# A nanobody against a carboxymuconolactone decarboxylase family protein

How can one small binder satisfy a surface that mixes aromatic rings, methyl groups and charges of both signs? Nonpolar patches need covering, yet any polar group buried along the way needs a partner to replace the water it loses. This is the problem posed by a largely helical site on a carboxymuconolactone decarboxylase family protein from Paraburkholderia.

Target sequence: MSMTESNLPTRRVDFTEVAAVAPALAEYTRKYVVGDLWTRPGLSKRDRSLATVAALVARGQEVGYSHYIEGALDNGVTPAELSELLLHLAFYSGWPNALSAIQATRAAFVERGIDASTLPPV

Starting nanobody, the first lead: QVQLQESGGGLVQAGGSLRLSCAASGSISRPYSMGWYRQAPGKQREFVAISSRKNTYLAGSVKGRFTISRDNAKNTVYLQMNSLEPEDTAVYYCNVFNFDNQYWGQGTQVTVSA

Predicted starting complex, target first:
Amino acid sequence: MSMTESNLPTRRVDFTEVAAVAPALAEYTRKYVVGDLWTRPGLSKRDRSLATVAALVARGQEVGYSHYIEGALDNGVTPAELSELLLHLAFYSGWPNALSAIQATRAAFVERGIDASTLPPV
Amino acid sequence: QVQLQESGGGLVQAGGSLRLSCAASGSISRPYSMGWYRQAPGKQREFVAISSRKNTYLAGSVKGRFTISRDNAKNTVYLQMNSLEPEDTAVYYCNVFNFDNQYWGQGTQVTVSA
């Protein structure tokens, strides 16, 4: 792994792989998810990010974790809020589902230089 | 607030080469995808090539003749077009996106004469 990537293993699908296997899925994703859904004014990009991370974690859909957790941080969800979200989802969506998001979340934190001192206390 | 600056188009004889570039500036720091589409007169815009931060994919019609690369430090994507054919004549558009926004360049004309 390069020095710019997390040393922690994460599951993710590169968009070029989507294009290579399912070009219509790739184009619909670009056109309707990226170019339409995420630009709609009815929810802020921050709120959409929280909702999306919650939906993925509640279903254990690990392939989306890195992409949308990183995106949530870019859209103004704080590390403290992500930490709190995982705690919340443990109660409402199951402890193993919340734990399944730990590695991708830690990788995003490491990449951004975030440490435990910035996270909610116990 | 994102601006895409495309360059490198022009007129070239069949069999020739051109290199397109597209530099993204403004409020964009980590584009997930940078790539190229093209539109010939009277036709729909079609996919040419895409680069993620570490992988690439090219349309079958240009594979082996075109290559795509990017410079992540400069937020710039390049399309090297070799062995150009008259059927490659089109306006080429840069497309840049992350998961929640996309941007299009103004387009650059590529004309390949027989």

All structures and outcomes here are computed, not measured. Residues are numbered sequentially along each chain, without an antibody numbering scheme. Substitutions are always in the binder.

## The CDR2 and CDR3 contacts

Binder Tyr57 rests on target Thr16, Ala19 and Ala20, and binder Phe99 on target Trp38, His67, Tyr68 and Gly71. Would Y57E with F99I give a better binder?

No, a far worse one is predicted. The model cannot place it reliably, so any reason is tentative, but removing aromatic rings from both patches may be too costly.

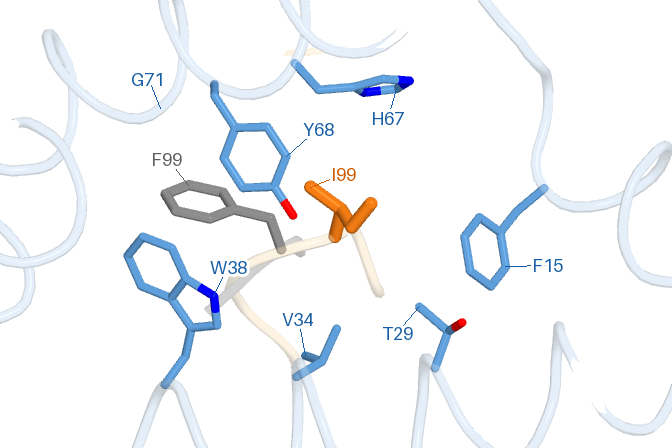
F99I near target Trp38, His67 and Tyr68, with the old side chain gray, the new one orange and target residues blue. Dashes in these pictures mark polar contacts in a single prediction; the text goes by what most predictions agree on, which may be fewer bonds.

Binder Asp100 touches target Trp38 and hydrogen-bonds to Asn75 and, through the backbone, Lys45. Binder Asn101 also bonds to that lysine. How does D100L with N101Y compare with the current lead?

It matches closely in predicted affinity, and the lead stays. Leu100 meets target Trp38, Tyr68 and Gly71, while Tyr101 only grazes Val34. Nonpolar contact may roughly repay the lost hydrogen bonds.

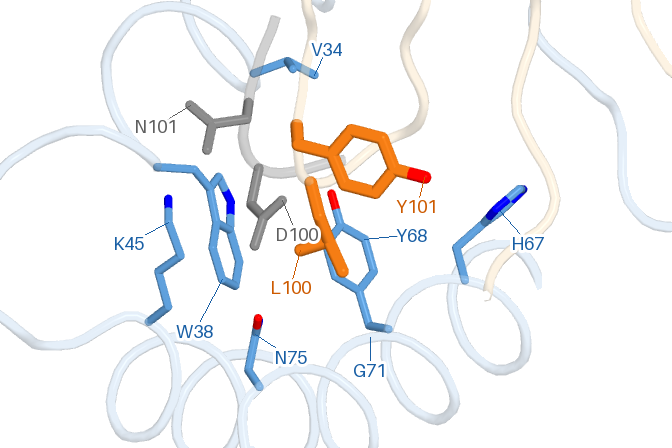
D100L and N101Y near target Trp38, Lys45 and Tyr68.

Binder Asn55 hydrogen-bonds to target Asp14 and touches Thr16, beside the patch under binder Tyr57. Which way does binding move with N55A and Y57F?

Sharply downward in the prediction, with no dependable binding geometry. Alanine cannot make the side-chain hydrogen bond and phenylalanine lacks tyrosine's hydroxyl, so either loss could matter.

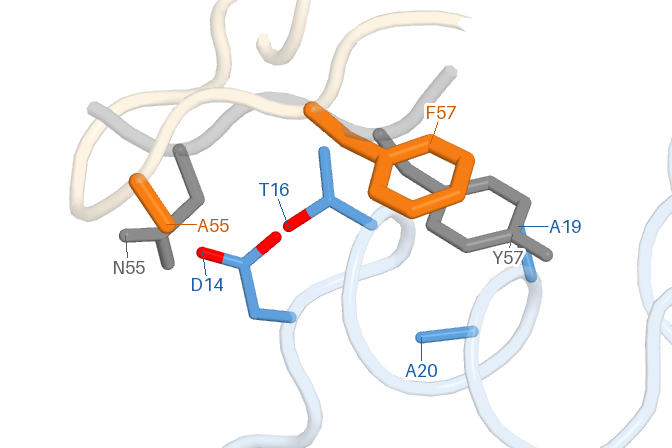
Y57F and N55A near target Asp14, Thr16, Ala19 and Ala20.

Binder Thr56 only brushes target Thr16, while binder Asn101 bonds to target Lys45. What is the likely effect of T56L with N101R?

Likely a large loss in binding. The docking is uncertain, though arginine could repel the lysine that asparagine partnered.

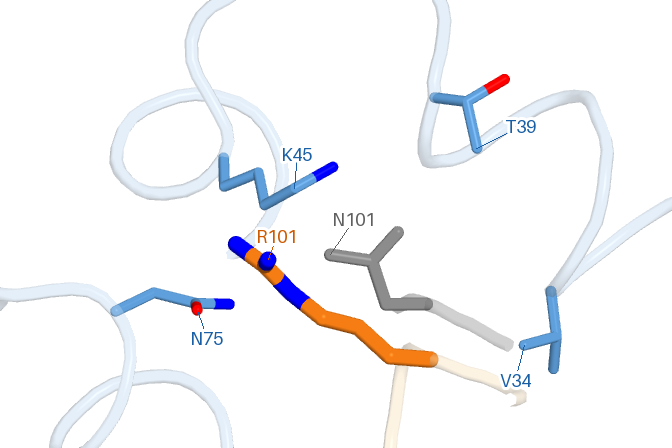
N101R near target Val34, Lys45 and Asn75.

Binder Tyr57 covers target Thr16, Ala19 and Ala20, and binder Asp100 meets target Trp38, Lys45 and Asn75. Would Y57V with D100F improve on the current lead?

No, a worse binder is expected, and its placement is unresolved. Valine may cover too little of the patch, but this step cannot separate the two substitutions.

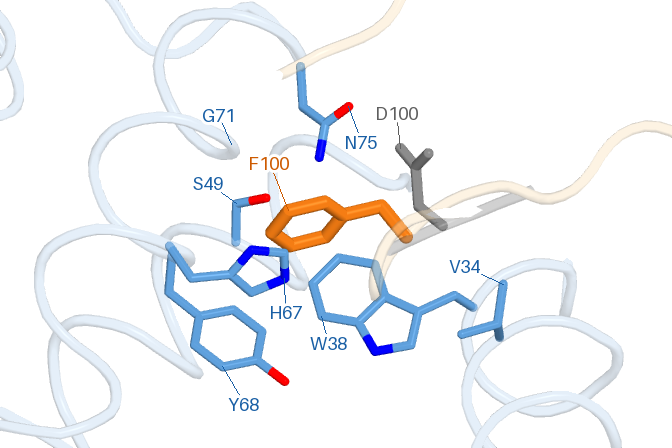
D100F near target Trp38, Tyr68 and Asn75.

## CDR1 and the neighbouring loops

Binder Ser33 has no lasting target contact, and binder Asp100 still sits by target Trp38, Lys45 and Asn75. How does S33Y with D100F compare?

It outperforms the current lead in predicted affinity, and both substitutions are kept. Tyr33 lies against target Asp14 and Phe15 and hydrogen-bonds to the Phe15 backbone. Phe100 covers target Trp38, Tyr68 and Gly71 and retains the backbone bond to Lys45, while binder Phe99 trades target Trp38 and Gly71 for Phe15. Both new rings plausibly help, and Y57V now looks the likelier cause of the previous loss.

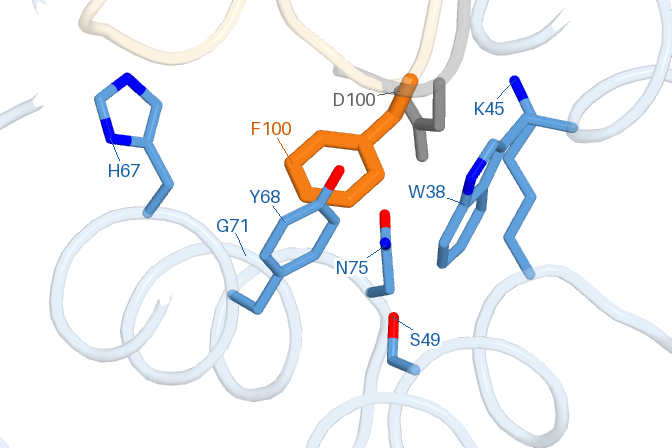
D100F near target Trp38, Lys45, Tyr68 and Gly71.

Binder Asn55 bonds to target Asp14, and binder Tyr57 lies over target Ala19 and Ala20. In which direction do N55H and Y57I shift binding?

Steeply downward, by prediction. His55 loses the hydrogen bond and only skims target Asp14 and Thr16, while Ile57 reaches Thr16 and Ala20 but misses Ala19. This patch seems to demand a particular shape as well as nonpolar surface.

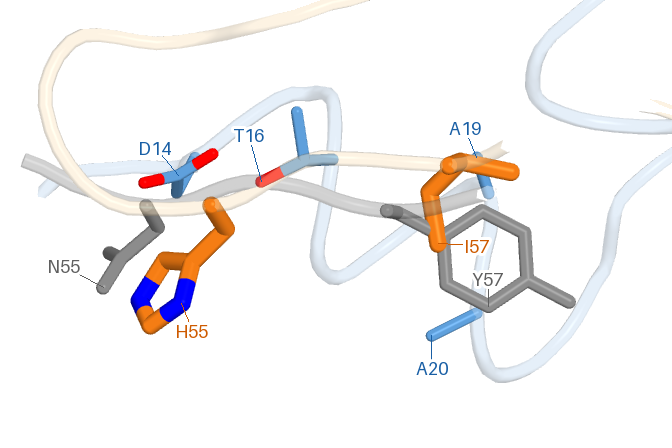
Y57I and N55H near target Asp14, Thr16, Ala19 and Ala20.

## CDR3 and the charged helices

Binder Phe100 covers target Trp38, Tyr68 and Gly71, and binder Asn101 bonds to target Lys45. What should F100N with N101Q do?

It is expected to weaken binding. Asn100 keeps only target Trp38, and Gln101 bonds to Asn75 instead of Lys45. A small amide probably leaves too much of the aromatic patch uncovered.

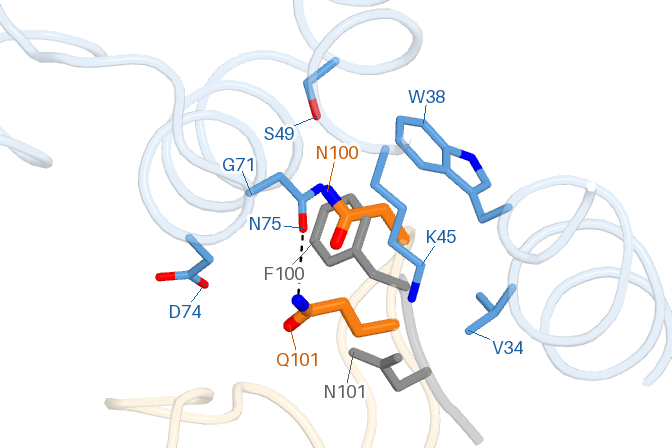
F100N and N101Q near target Trp38, Lys45 and Asn75.

Binder Phe99 touches target Phe15, His67 and Tyr68, and binder Gln102 hydrogen-bonds to target Arg30. Would F99R with Q102E make a better binder?

Yes, a better one is predicted, and it becomes the current lead. Arg99 runs along target His67 and Gly71 and forms salt bridges with Glu70 and Asp74, while Glu102 forms one with target Arg30. These charge pairs appear to outweigh the lost hydrogen bonds to target Lys45 and the approach of Arg99 to target Arg12 and Arg112.

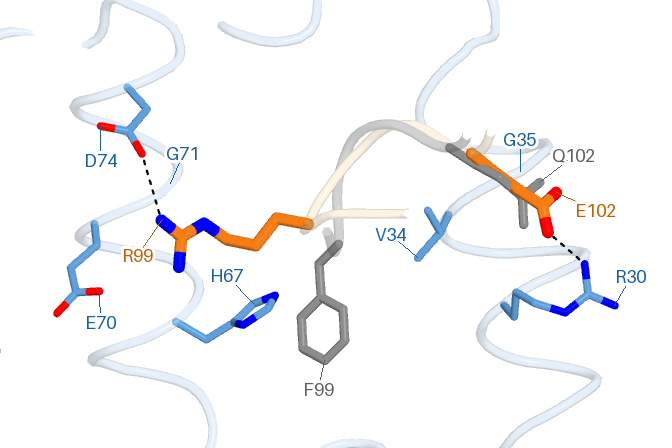
F99R and Q102E near target Arg30, Glu70 and Asp74.

Binder Tyr32 and Asn98 make only glancing contact, with target Asp74 and Val34 respectively. How does Y32H with N98K measure up?

It falls short of the current lead in modelled binding. His32 has no steady contact, and Lys98 merely brushes target Asp74 without a salt bridge. Binder Phe97, Arg99 and Phe100 each lose a contact but others appear, leaving the cause unclear.

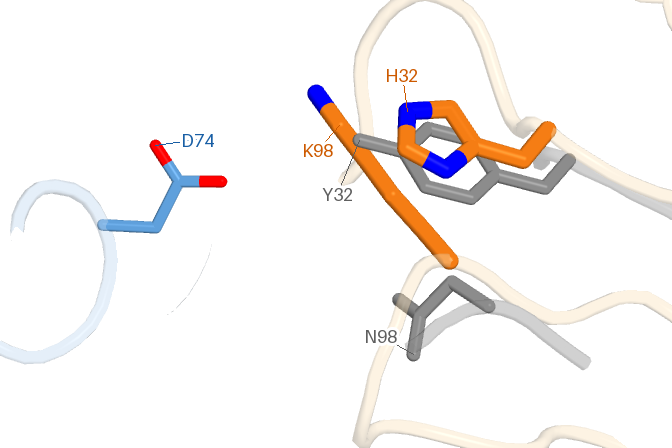
N98K and Y32H near target Asp74.

Binder Asn101 now only skims target Val34 and Lys45, while binder Glu102 pairs with target Arg30. Which way do N101T and E102R move binding?

Far downward in the prediction, with no trustworthy arrangement of the complex. The charge reversal is the natural suspect, since it would replace a salt bridge with two facing arginines.

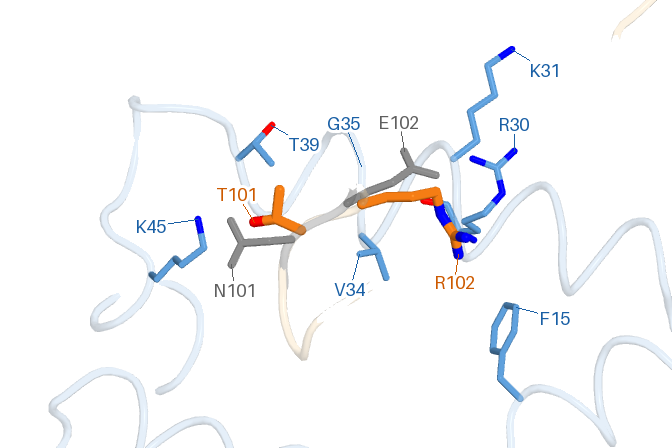
E102R and N101T, laid onto the earlier design's pose, near target Arg30, Val34 and Lys45.

## Around target Phe15 and His67

Binder Asn95 lightly contacts target Arg30, and binder Phe97 nestles against target Phe15, Arg30 and Val34. What is the likely effect of N95W with F97Y?

Likely a large drop in binding. Trp95 presses on target Arg30, while Tyr97 keeps Val34 and bonds to His67 but leaves Phe15 and Arg30. Binder Tyr37 also loses its hydrogen bond to that arginine. Added bulk or the new hydroxyl may disturb a snug cluster.

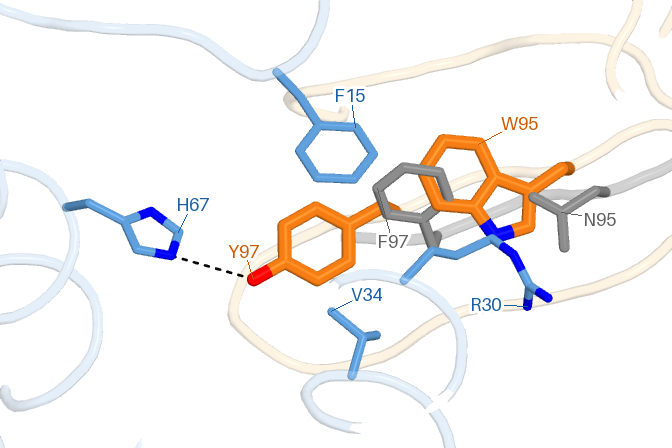
F97Y and N95W near target Phe15, Arg30, Val34 and His67.

Binder Tyr32 grazes target Asp74, and binder Phe97 still meets target Phe15, Arg30 and Val34. Would Y32F with F97W give a better binder?

Yes, by prediction, and both are carried forward. Phe32 settles against target His67, and Trp97 keeps all three partners. The larger indole may fill the space more completely, although either substitution could supply the gain.

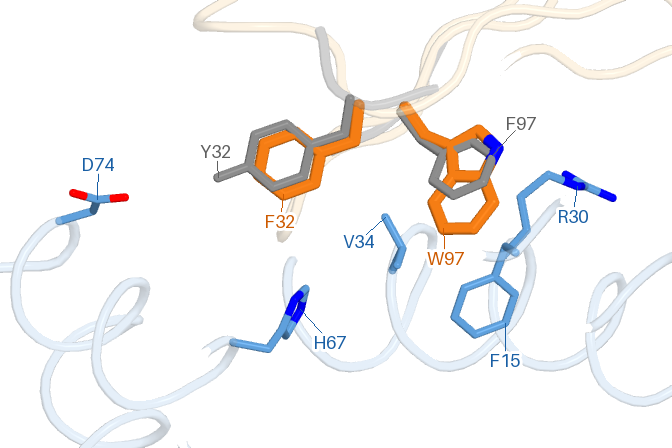
F97W and Y32F near target Phe15, Arg30, Val34 and His67.

Binder Tyr33 lies on target Phe15 and bonds to its backbone, and binder Asn55 bonds to target Asp14. How does Y33D with N55K compare?

It falls far below the current lead in predicted affinity. Asp33 hardly reaches target Phe15. Lys55 gains a salt bridge with target Glu17 but gives up the Asp14 hydrogen bond. The new charge pair seems unable to replace the lost ring and hydrogen bonds.

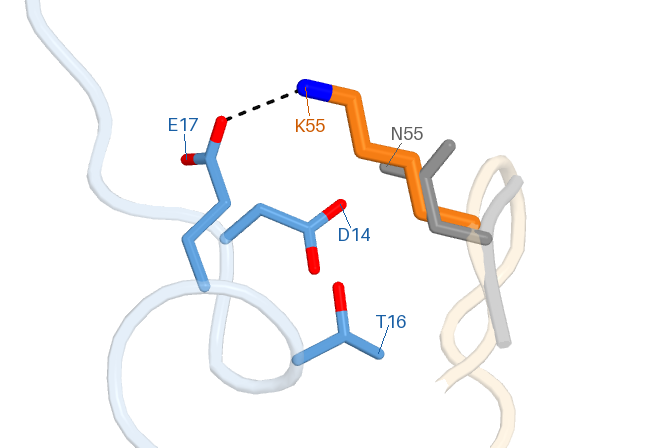
N55K near target Asp14, Thr16 and Glu17.

## The alanine patch and target Trp38

Binder Tyr57 spans target Thr16, Ala19 and Ala20, and binder Phe100 touches target Trp38, Lys45, Gly71 and Asn75. Where does binding go with Y57R and F100W?

Strongly downward in the model. Trp100 keeps the same partners, but Arg57 loses target Ala19, and binder Glu102 fits less closely against target Arg30. A flexible, charged chain may be a poor cover for methyl groups, though the bulkier tryptophan could contribute.

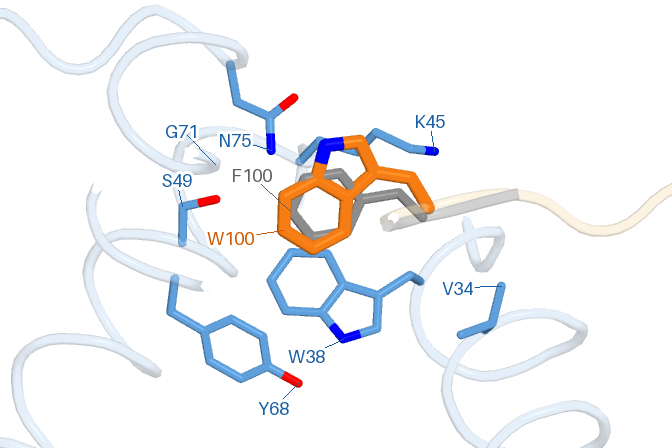
F100W near target Trp38, Lys45, Gly71 and Asn75.

With binder Tyr57 and Phe100 on those same patches, what is the likely effect of Y57D with F100H?

Likely a loss in binding, so the current lead stands. Asp57 touches target Ala19 and Ala20 but not Thr16. His100 meets target Trp38, Tyr68 and Gly71, with a backbone bond to Lys45. Both side chains are more polar and may pay more to shed water than these surfaces return.

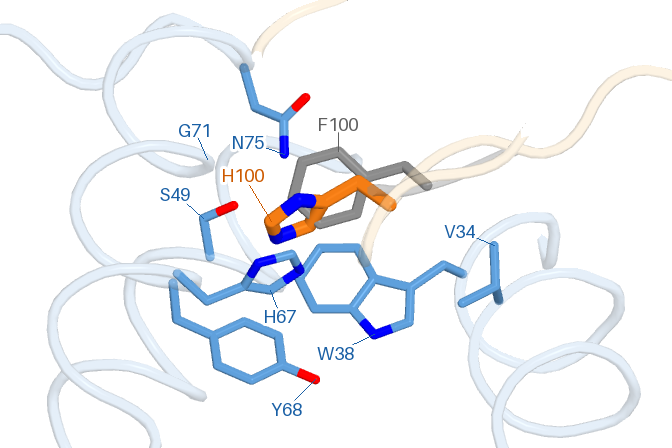
F100H near target Trp38, Tyr68 and Gly71.

## The whole interface

The best design carries Y32F, S33Y, F97W, F99R, D100F and Q102E. It is predicted to bind far better than the start, with a confidently modelled interface.

Final sequence: QVQLQESGGGLVQAGGSLRLSCAASGSISRPFYMGWYRQAPGKQREFVAISSRKNTYLAGSVKGRFTISRDNAKNTVYLQMNSLEPEDTAVYYCNVWNRFNEYWGQGTQVTVSA

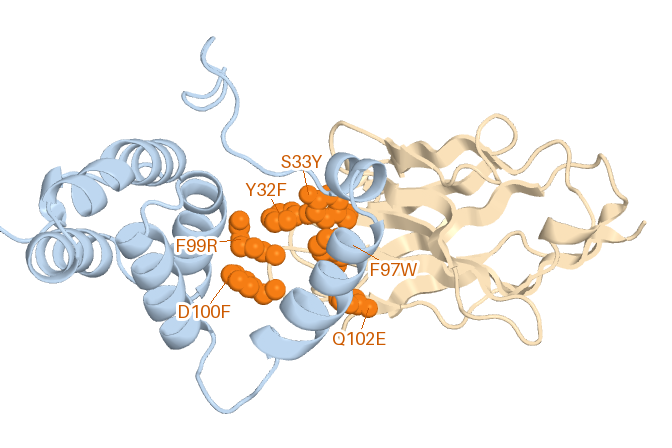
The final complex, with the target pale blue, the binder pale orange and side chains that differ from the start as orange spheres.

What does this target want from a binder? The predictions favor aromatic cover on its nonpolar patches: binder Trp97 against target Phe15, Arg30 and Val34, Tyr33 on target Phe15 and its backbone, Phe100 by target Trp38, and Phe32 on target His67. They also favor matched charges, with binder Arg99 facing target Glu70 and Asp74, and binder Glu102 facing target Arg30. Binder framework residues Tyr37 and Trp104 help surround that arginine.

In CDR2, they favor keeping Ser52 and Asn55 as hydrogen-bond partners for target Asp14, and Tyr57 over target Thr16, Ala19 and Ala20. Every variant that replaces Asn55 or Tyr57 fares worse, though substitutions always come in pairs, so individual effects remain inferences.

The predictions argue against positive charge at binder positions 101 and 102, crowding at 95, and small polar side chains in place of the rings at 33 and 100.